The target was the RteC protein from Prevotellaceae, possibly a single domain of it.

Target sequence: MTNKRKLKKAINKICNDLFAECIAYSLYNGKHDNENVDTILASIININSDFVKRISHPEPGMKPKSYYKKILNDFDKSIYEVIDNICNLG

Starting nanobody, numbered sequentially along the chain: QWQLVESGGGLVQAGGSLRLSCTASGRFLLFRDIGWYRQTAGNEREWVAFIDDGGSTEYADSVKGRFTISRDNAKNTVYLQMNSLKPEDTAVYYCAREYRILAGLAIPAYWGQGTPVTVSS

Co-folded model of the target and the binder:
């Protein structure tokens, strides 16, 4: 089974969820800074695009397990940062 | 205002049952994939069960057949029905929003305060 399709699906779902959750949080809890919300939304779009691209186009010369391990670690860090930024809205 | 709240913990005898609840507080109503975790003193939180927004479930081997996770989306609530409880199930139980990457690899967020469960022998 190719893990590329599953991994892309998971990345798209996580980023779509975070995008929608960020908008819902800002709308329901009384926004304090539209620029911070816009910055977070833009970062989610960039993360989504970048990681889907990385999965689709593995770097030449890297062993597949090392490459995907690095992608997963980098994605994990990026998502924790987004979550932290969303929690600091308000 | 962004907060999960656990409830339903307590003291129960071995072989007994408890039903835990996890509810999203405030006006943030995008109540999606939820995981239950538990923690004993001095240890890391242990994953217990997971439910996605469509109702698909997964369980840790230690609780399969005894615990059932379910959801009521109209109430923004996820339940953990714990049957045939054992003293080793004694822990503080937490729910979290869970962003799943792969099997066994997830990002938990927005932890609740926890609800203590004690199973006496």
């Amino acid at each position: 089974m190719t893990n590329k399709r599953k991994l892309k699906k998971a990345i798209n779902k996580i980023c779509n969820d975070l995008f929608a959750e960020c908008i819902a949080y800002s709308l329901y809890n009384g926004k304090h800074d539209n620029e911070n919300v816009d910055t977070i939304l833009a970062s989610i779009i960039n993360i989504n695009s970048d990681f889907v691209k990385r999965i689709s186009h593995p770097e030449p010369g890297m062993k597949p397990k090392s490459y995907y391990k690095k992608i997963l670690n980098d994605f994990d860090k990026s998502i924790y940062e987004v979550i932290d930024n969303i929690c600091n809205l308000g | 205002q962004w907060q999960l709240v656990e409830s339903g913990g307590g003291l129960v005898q071995a072989g007994g049952s408890l039903r835990l609840s996890c509810t999203a507080s405030g006006r943030f109503l995008l109540f999606r994939d939820i995981g239950w975790y538990r923690q004993t003193a001095g240890n890391e939180r242990e994953w217990v069960a997971f439910i996605d927004d469509g109702g698909s479930t997964e369980y840790a081997d230690s609780v399969k057949g005894r615990f059932t996770i379910s959801r009521d989306n109209a109430k923004n609530t996820v339940y953990l029905q714990m049957n045939s409880l054992k003293p080793e199930d004694t822990a503080v139980y937490y729910c979290a929003r869970e962003y799943r990457i792969l099997a066994g690899l997830a990002i938990p967020a927005y932890w609740g305060q926890g609800t203590p469960v004690t199973v006496s022998s």

Every structure and outcome here is a computed prediction, with no measured affinity behind it.

Trial 1 changed the binder's phenylalanine 28 to threonine, arginine 97 to asparagine and proline 108 to alanine, and predicted affinity fell sharply. No reliable complex emerged. Arg97 in CDR3 had formed salt bridges with target Asp17 and Glu21, while the other two residues contributed little contact, so the lost charge was the likeliest cause. The starting design remained the template.

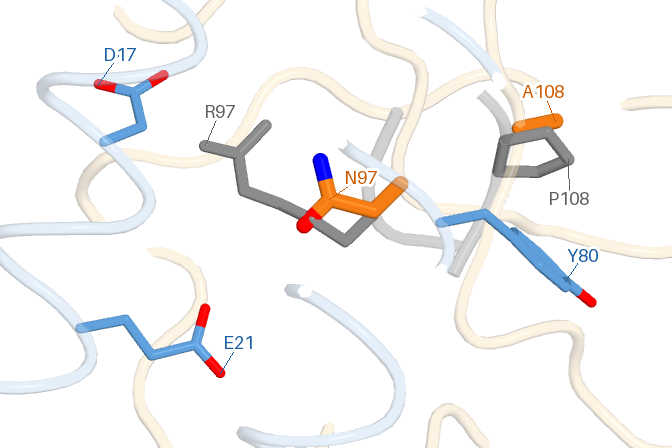
Arginine 97 to asparagine and proline 108 to alanine (old side chains gray, new orange), with target Asp17, Glu21 and Tyr80 in blue. These views use one predicted model apiece and draw its polar contacts as dashes; the text goes by what most predictions agree on, which may be fewer bonds.

Trial 2, isoleucine 101 to leucine with alanine 103 to isoleucine, was predicted to be beneficial. Both CDR3 positions had made little or no contact. In a shifted pose, Leu101 lay against target Asp76 and Ile79, while Ile103 met Leu72 and Asn73 and made a backbone hydrogen bond to Asp76. Binder Leu102 also settled onto target Ile14, Leu72 and Phe75. Better hydrophobic burial probably outweighed losses such as binder Arg97's bridge to target Asp17. This became the template.

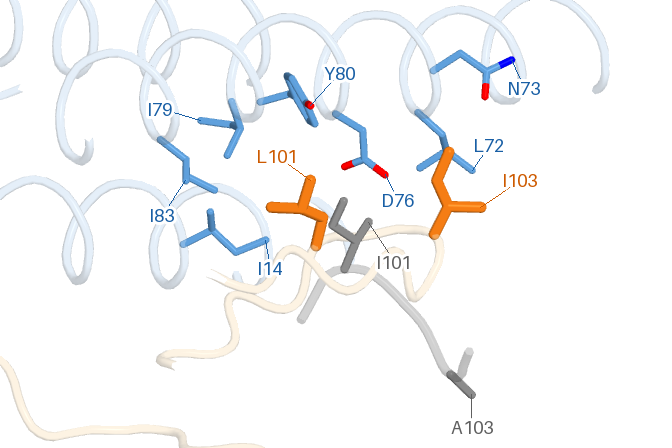
Isoleucine 101 to leucine and alanine 103 to isoleucine by target Leu72, Asn73, Asp76 and Ile79, with the old binder overlaid on the new pose.

In trial 3, arginine 97 to histidine and leucine 101 to tyrosine were expected to hurt badly. The binder could not be placed with confidence. Histidine, shorter and mostly uncharged, would hardly sustain the salt bridge to target Glu21, and tyrosine may have been too bulky beside target Asp76 and Ile79.

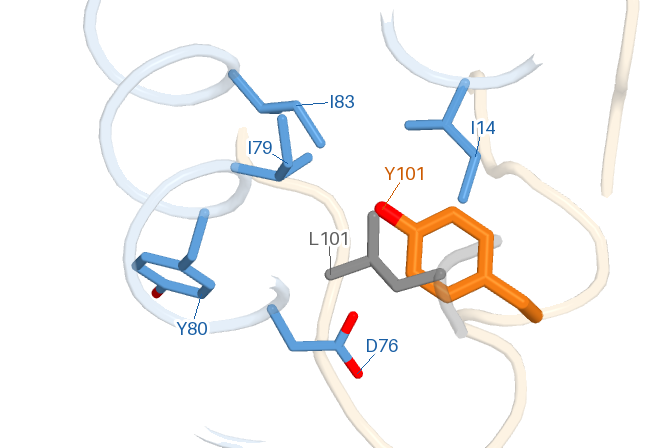
Leucine 101 to tyrosine, overlaid on the earlier pose, near target Asp76 and Ile79.

Trial 4 combined tyrosine 99 to threonine, leucine 102 to isoleucine and isoleucine 103 to phenylalanine, and was predicted to be strongly deleterious. Binder Tyr99 had covered target Leu18, Glu21 and Ile83, a span probably beyond threonine. The other edits reshaped side chains around target Leu72, but without a dependable pose the blame could not be divided.

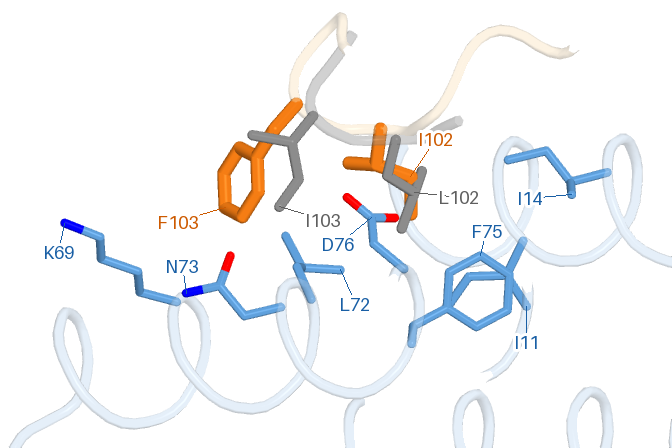
Leucine 102 to isoleucine and isoleucine 103 to phenylalanine, near target Ile14, Leu72, Asn73 and Phe75.

With tyrosine 99 to phenylalanine and leucine 105 to arginine in trial 5, predicted affinity rose. Phe99 kept the ring's packing against target Leu18, Glu21 and Ile83 but gave up the hydrogen bond to Glu21. Position 105 had no lasting contact either way. A less polar ring may have suited the site, though the contacts did not settle this. Both edits entered the template.

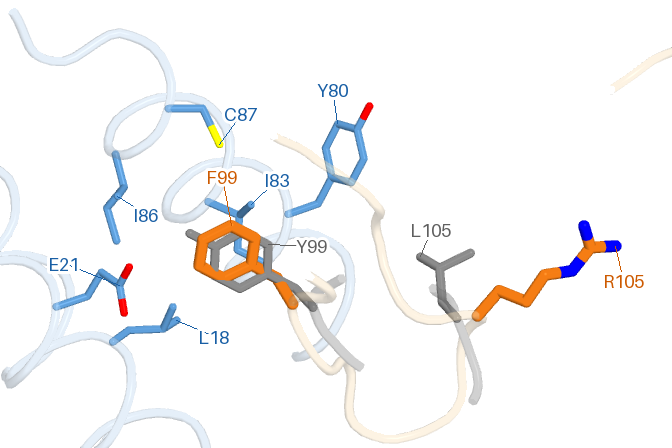
Tyrosine 99 to phenylalanine and leucine 105 to arginine, with target Leu18, Glu21 and Ile83.

Trial 6 made arginine 32 to lysine, arginine 100 to glutamine and leucine 102 to isoleucine, together predicted to be neutral. Lys32 in CDR1 preserved the salt bridge to target Asp17, and position 100 still only grazed the surface. Ile102 retained target Ile14, Leu72 and Phe75, trading Ile11 for Ala10. The chemistry that mattered seemed conserved, and the template stayed unchanged.

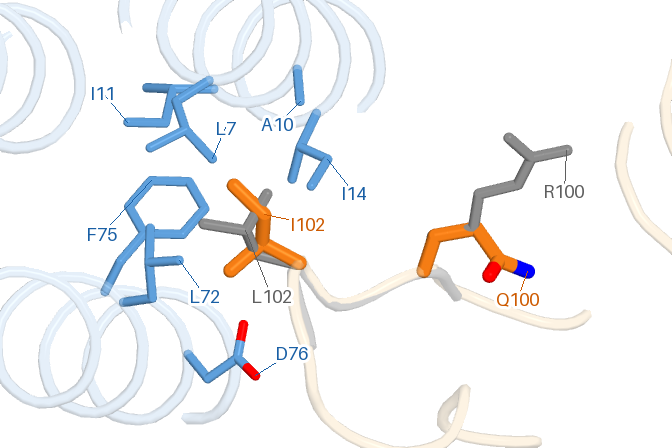
Leucine 102 to isoleucine and arginine 100 to glutamine, with target Ala10, Ile11, Ile14, Leu72 and Phe75.

Trial 7 introduced phenylalanine 28 to proline, leucine 30 to serine and aspartate 53 to threonine, a set expected to help. Binder Phe28 had rested on target Tyr28, and Leu30 on target Ala20, Glu21 and Ala24, yet none of the new residues made steady contact. Instead, binder Phe31 took over the two alanines, and binder Gln1 hydrogen-bonded to the backbone of target Cys87. Binder Arg32 now paired with target Glu21 rather than Asp17. The benefit looked indirect, perhaps from a rearranged CDR1. All three edits were carried forward.

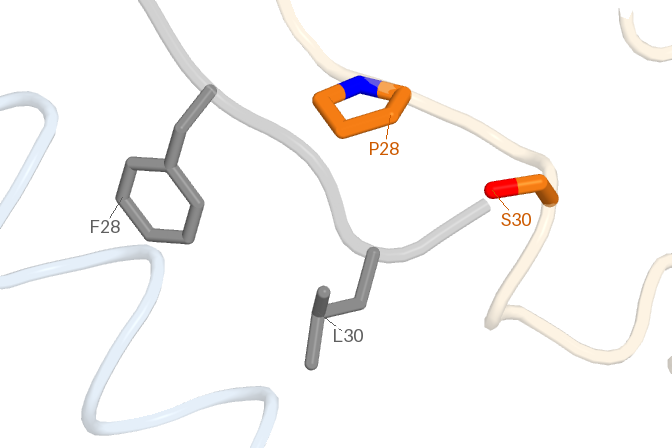
Leucine 30 to serine and phenylalanine 28 to proline, with the old binder overlaid on the new pose and no target residue near enough to draw.

Arginine 32 to methionine and leucine 102 to valine, in trial 8, made predicted affinity fall steeply. Met32 lost the bridge to target Glu21, and the shorter Val102 no longer reached target Leu7 or Ile11. Binder Phe31 also left its patch. A new bridge from binder Arg27 to target Glu21 apparently could not compensate.

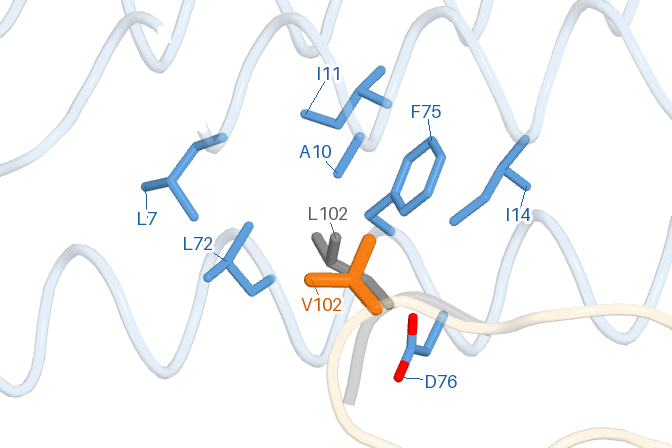
Leucine 102 to valine among target Leu7, Ile11, Ile14, Leu72 and Phe75.

Trial 9 tried arginine 32 to tyrosine, isoleucine 103 to proline and alanine 109 to glycine, and was predicted to be highly deleterious. The pose moved, with Tyr32 only brushing target Glu21. Pro103, which has no amide hydrogen to donate, lost both its packing and the backbone bond to target Asp76. Position 109 was marginal before and after.

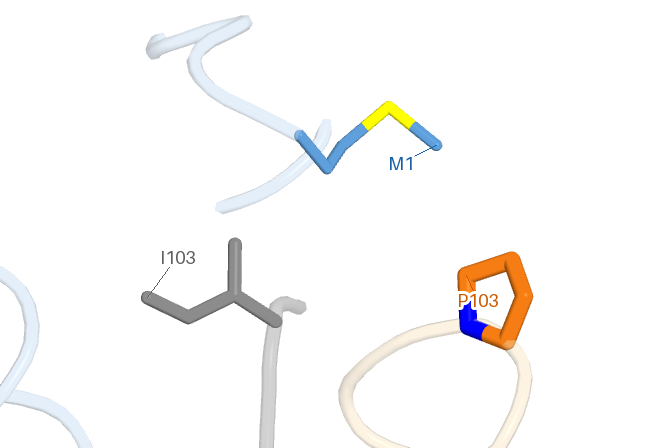
Isoleucine 103 to proline near target Met1, with the old binder overlaid on the new pose.

In trial 10, arginine 32 to asparagine with isoleucine 107 to glutamine was expected to hurt greatly. The salt bridge to target Glu21 became a hydrogen bond, and the pose shifted. Ile107 had leaned on target Tyr80 and Ile83, whereas Gln107 just skimmed Tyr80, suggesting that a polar amide suited this nonpolar surface poorly.

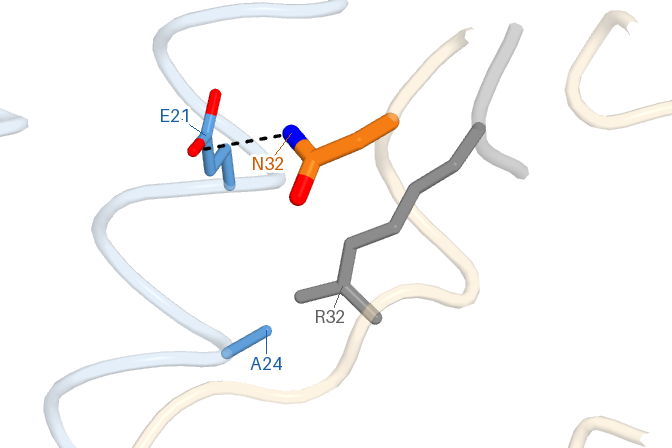
Arginine 32 to asparagine beside target Glu21 and Ala24.

Trial 11 changed arginine 32 to tyrosine, phenylalanine 99 to tyrosine and isoleucine 103 to alanine, and predicted affinity fell far below the template's. Tyr32 touched target Glu21 without pairing charges, and Ala103 lost hold of target Leu72, Asn73 and Asp76. Tyr99 regained its hydrogen bond to target Glu21, seemingly too little to offset those losses.

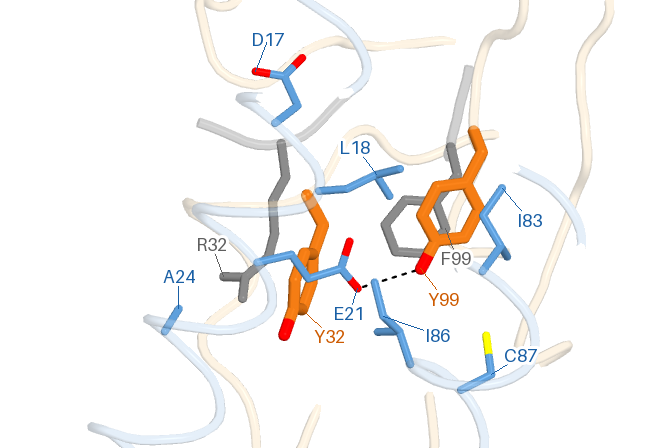
Phenylalanine 99 to tyrosine and arginine 32 to tyrosine, with target Leu18, Glu21 and Ile83.

For trial 12, phenylalanine 99 to tyrosine and glycine 104 to aspartate were predicted to be severely deleterious. Gly104's backbone bond to target Asp76 disappeared, the pose changed, and binder Phe31 came off the target. Since earlier templates had accommodated Tyr99, suspicion fell on Asp104, which added a negative charge near target Asp76 and removed glycine's flexibility.

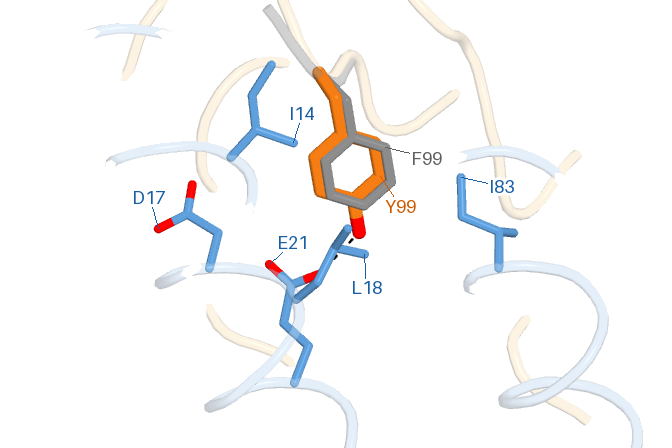
Phenylalanine 99 to tyrosine by target Ile14, Leu18, Glu21 and Ile83, with the old binder overlaid on the new pose.

Trial 13 paired phenylalanine 31 to asparagine with leucine 102 to valine, bringing a large fall in predicted affinity. Asn31 left target Ala20 and Ala24, while Val102 kept target Leu72 and Phe75 but lost Leu7, Ile11 and Ile14. Thinner hydrophobic contact in both loops was a plausible explanation.

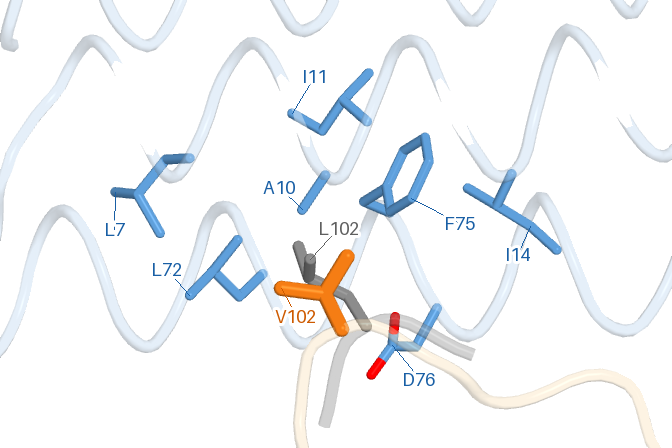
Leucine 102 to valine, with target Leu7, Ile11, Ile14, Leu72 and Phe75.

Phenylalanine 31 to serine and leucine 101 to histidine made up trial 14, which was expected to hurt severely. No trustworthy pose was found. Serine probably could not replace the ring over target Ala20 and Ala24, and histidine put a polar ring where leucine had fitted against target Asp76 and Ile79.

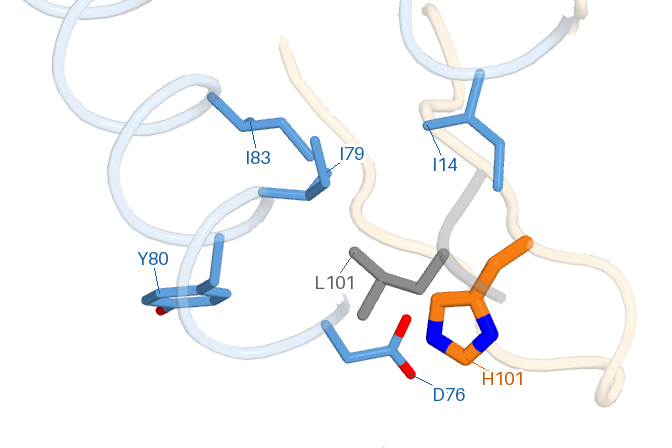
Leucine 101 to histidine, overlaid on the earlier pose, near target Asp76 and Ile79.

In trial 15, with arginine 32 to histidine, leucine 101 to isoleucine and leucine 102 to glycine, predicted affinity fell heavily. The binder's placement was uncertain. Gly102 lacked the side chain that had sat among target Leu7, Ile11, Ile14, Leu72 and Phe75. His32 was unlikely to keep the bridge to target Glu21, and Ile101 had made only glancing contact in the starting design.

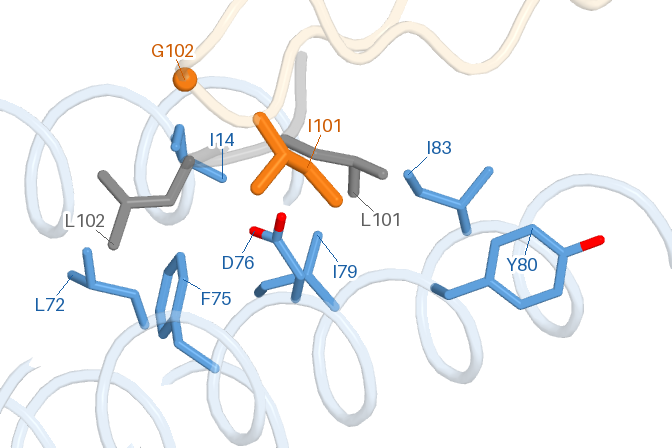
Leucine 101 to isoleucine and leucine 102 to glycine, overlaid on the earlier pose, with target Ile14, Leu72, Phe75 and Ile79.

Trial 16, arginine 32 to glycine, arginine 100 to glycine and isoleucine 103 to glutamine, was predicted to be very deleterious. Gly32 lost target Glu21, and Gln103 held only target Leu72. In the altered pose, binder Leu101 left target Asp76 and Ile79. Position 100 had made little contact, but glycine there may have loosened CDR3.

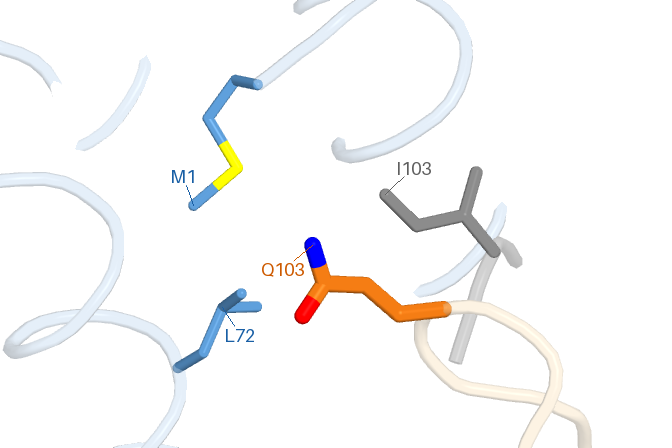
Isoleucine 103 to glutamine by target Met1 and Leu72, with the old binder overlaid on the new pose.

Trial 17 changed arginine 27 to leucine and tyrosine 110 to lysine, and was expected to hurt a great deal. Local contacts explained little: Leu27 still lay on target Tyr28, and position 110 remained peripheral. The cost may have been indirect, as binder Phe31 lost target Ala20 and Ala24, and binder Gln1 lost its bond to target Cys87.

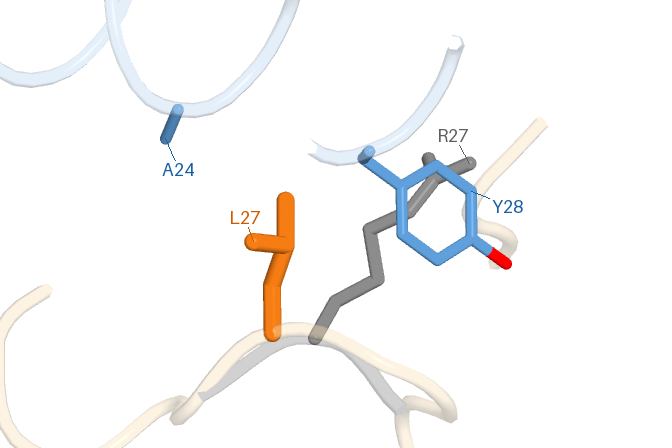
Arginine 27 to leucine near target Ala24 and Tyr28.

With arginine 27 to tyrosine and phenylalanine 31 to arginine in trial 18, predicted affinity fell. Position 27 exchanged target Tyr28 for packing and a hydrogen bond at Glu21. Arg31 gave up target Ala20 and Ala24 and scarcely reached Asp17, so its charge seemed a poor trade for the ring.

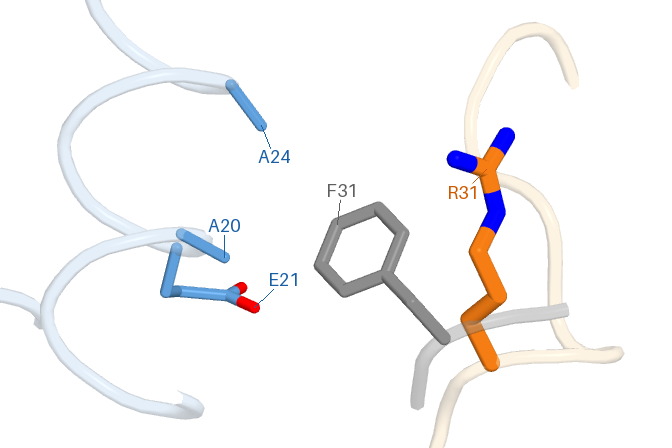
Phenylalanine 31 to arginine, with target Ala20, Glu21 and Ala24.

The best design was the template from trial 7, carrying the edits of trials 2, 5 and 7. Its interface was modelled with confidence, and it was predicted to bind far better than the start.

Final sequence: QWQLVESGGGLVQAGGSLRLSCTASGRPLSFRDIGWYRQTAGNEREWVAFIDTGGSTEYADSVKGRFTISRDNAKNTVYLQMNSLKPEDTAVYYCAREFRLLIGRAIPAYWGQGTPVTVSS

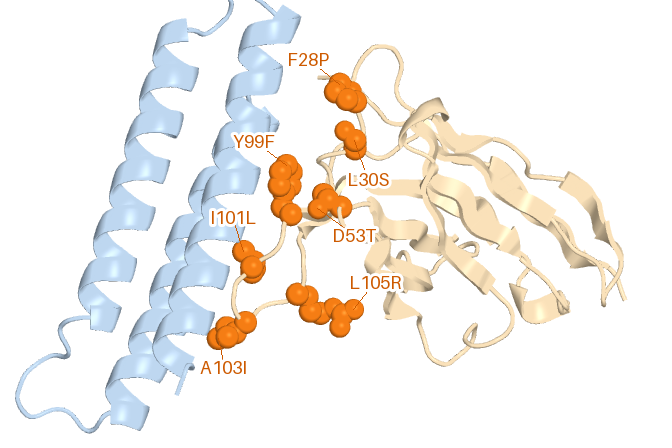
The whole final complex, with the target pale blue, the binder pale orange and side chains that differ from the start as orange spheres.

Overall, the predictions favored a hydrophobic CDR3 laid across the target's helices. That meant phenylalanine at 99 against target Leu18 and Ile83, leucine at 101 on target Ile79, and leucine (or perhaps isoleucine) at 102 among target Ile14, Leu72 and Phe75. Isoleucines at 103 and 107 covered target Leu72 and Tyr80 respectively, and the binder's backbone from 102 to Gly104 hydrogen-bonded to target Asp76. The predictions also favored positive charges at binder 32 and 97 facing target Asp17 and Glu21, and a nonpolar group such as binder Phe31 over target Ala20 and Ala24.

They disfavored removing those charges, shortening residue 102, putting rings at 101, making 31 or 107 polar, and placing proline at 103 or aspartate at 104. Because every trial combined edits, each single-position preference remained an inference.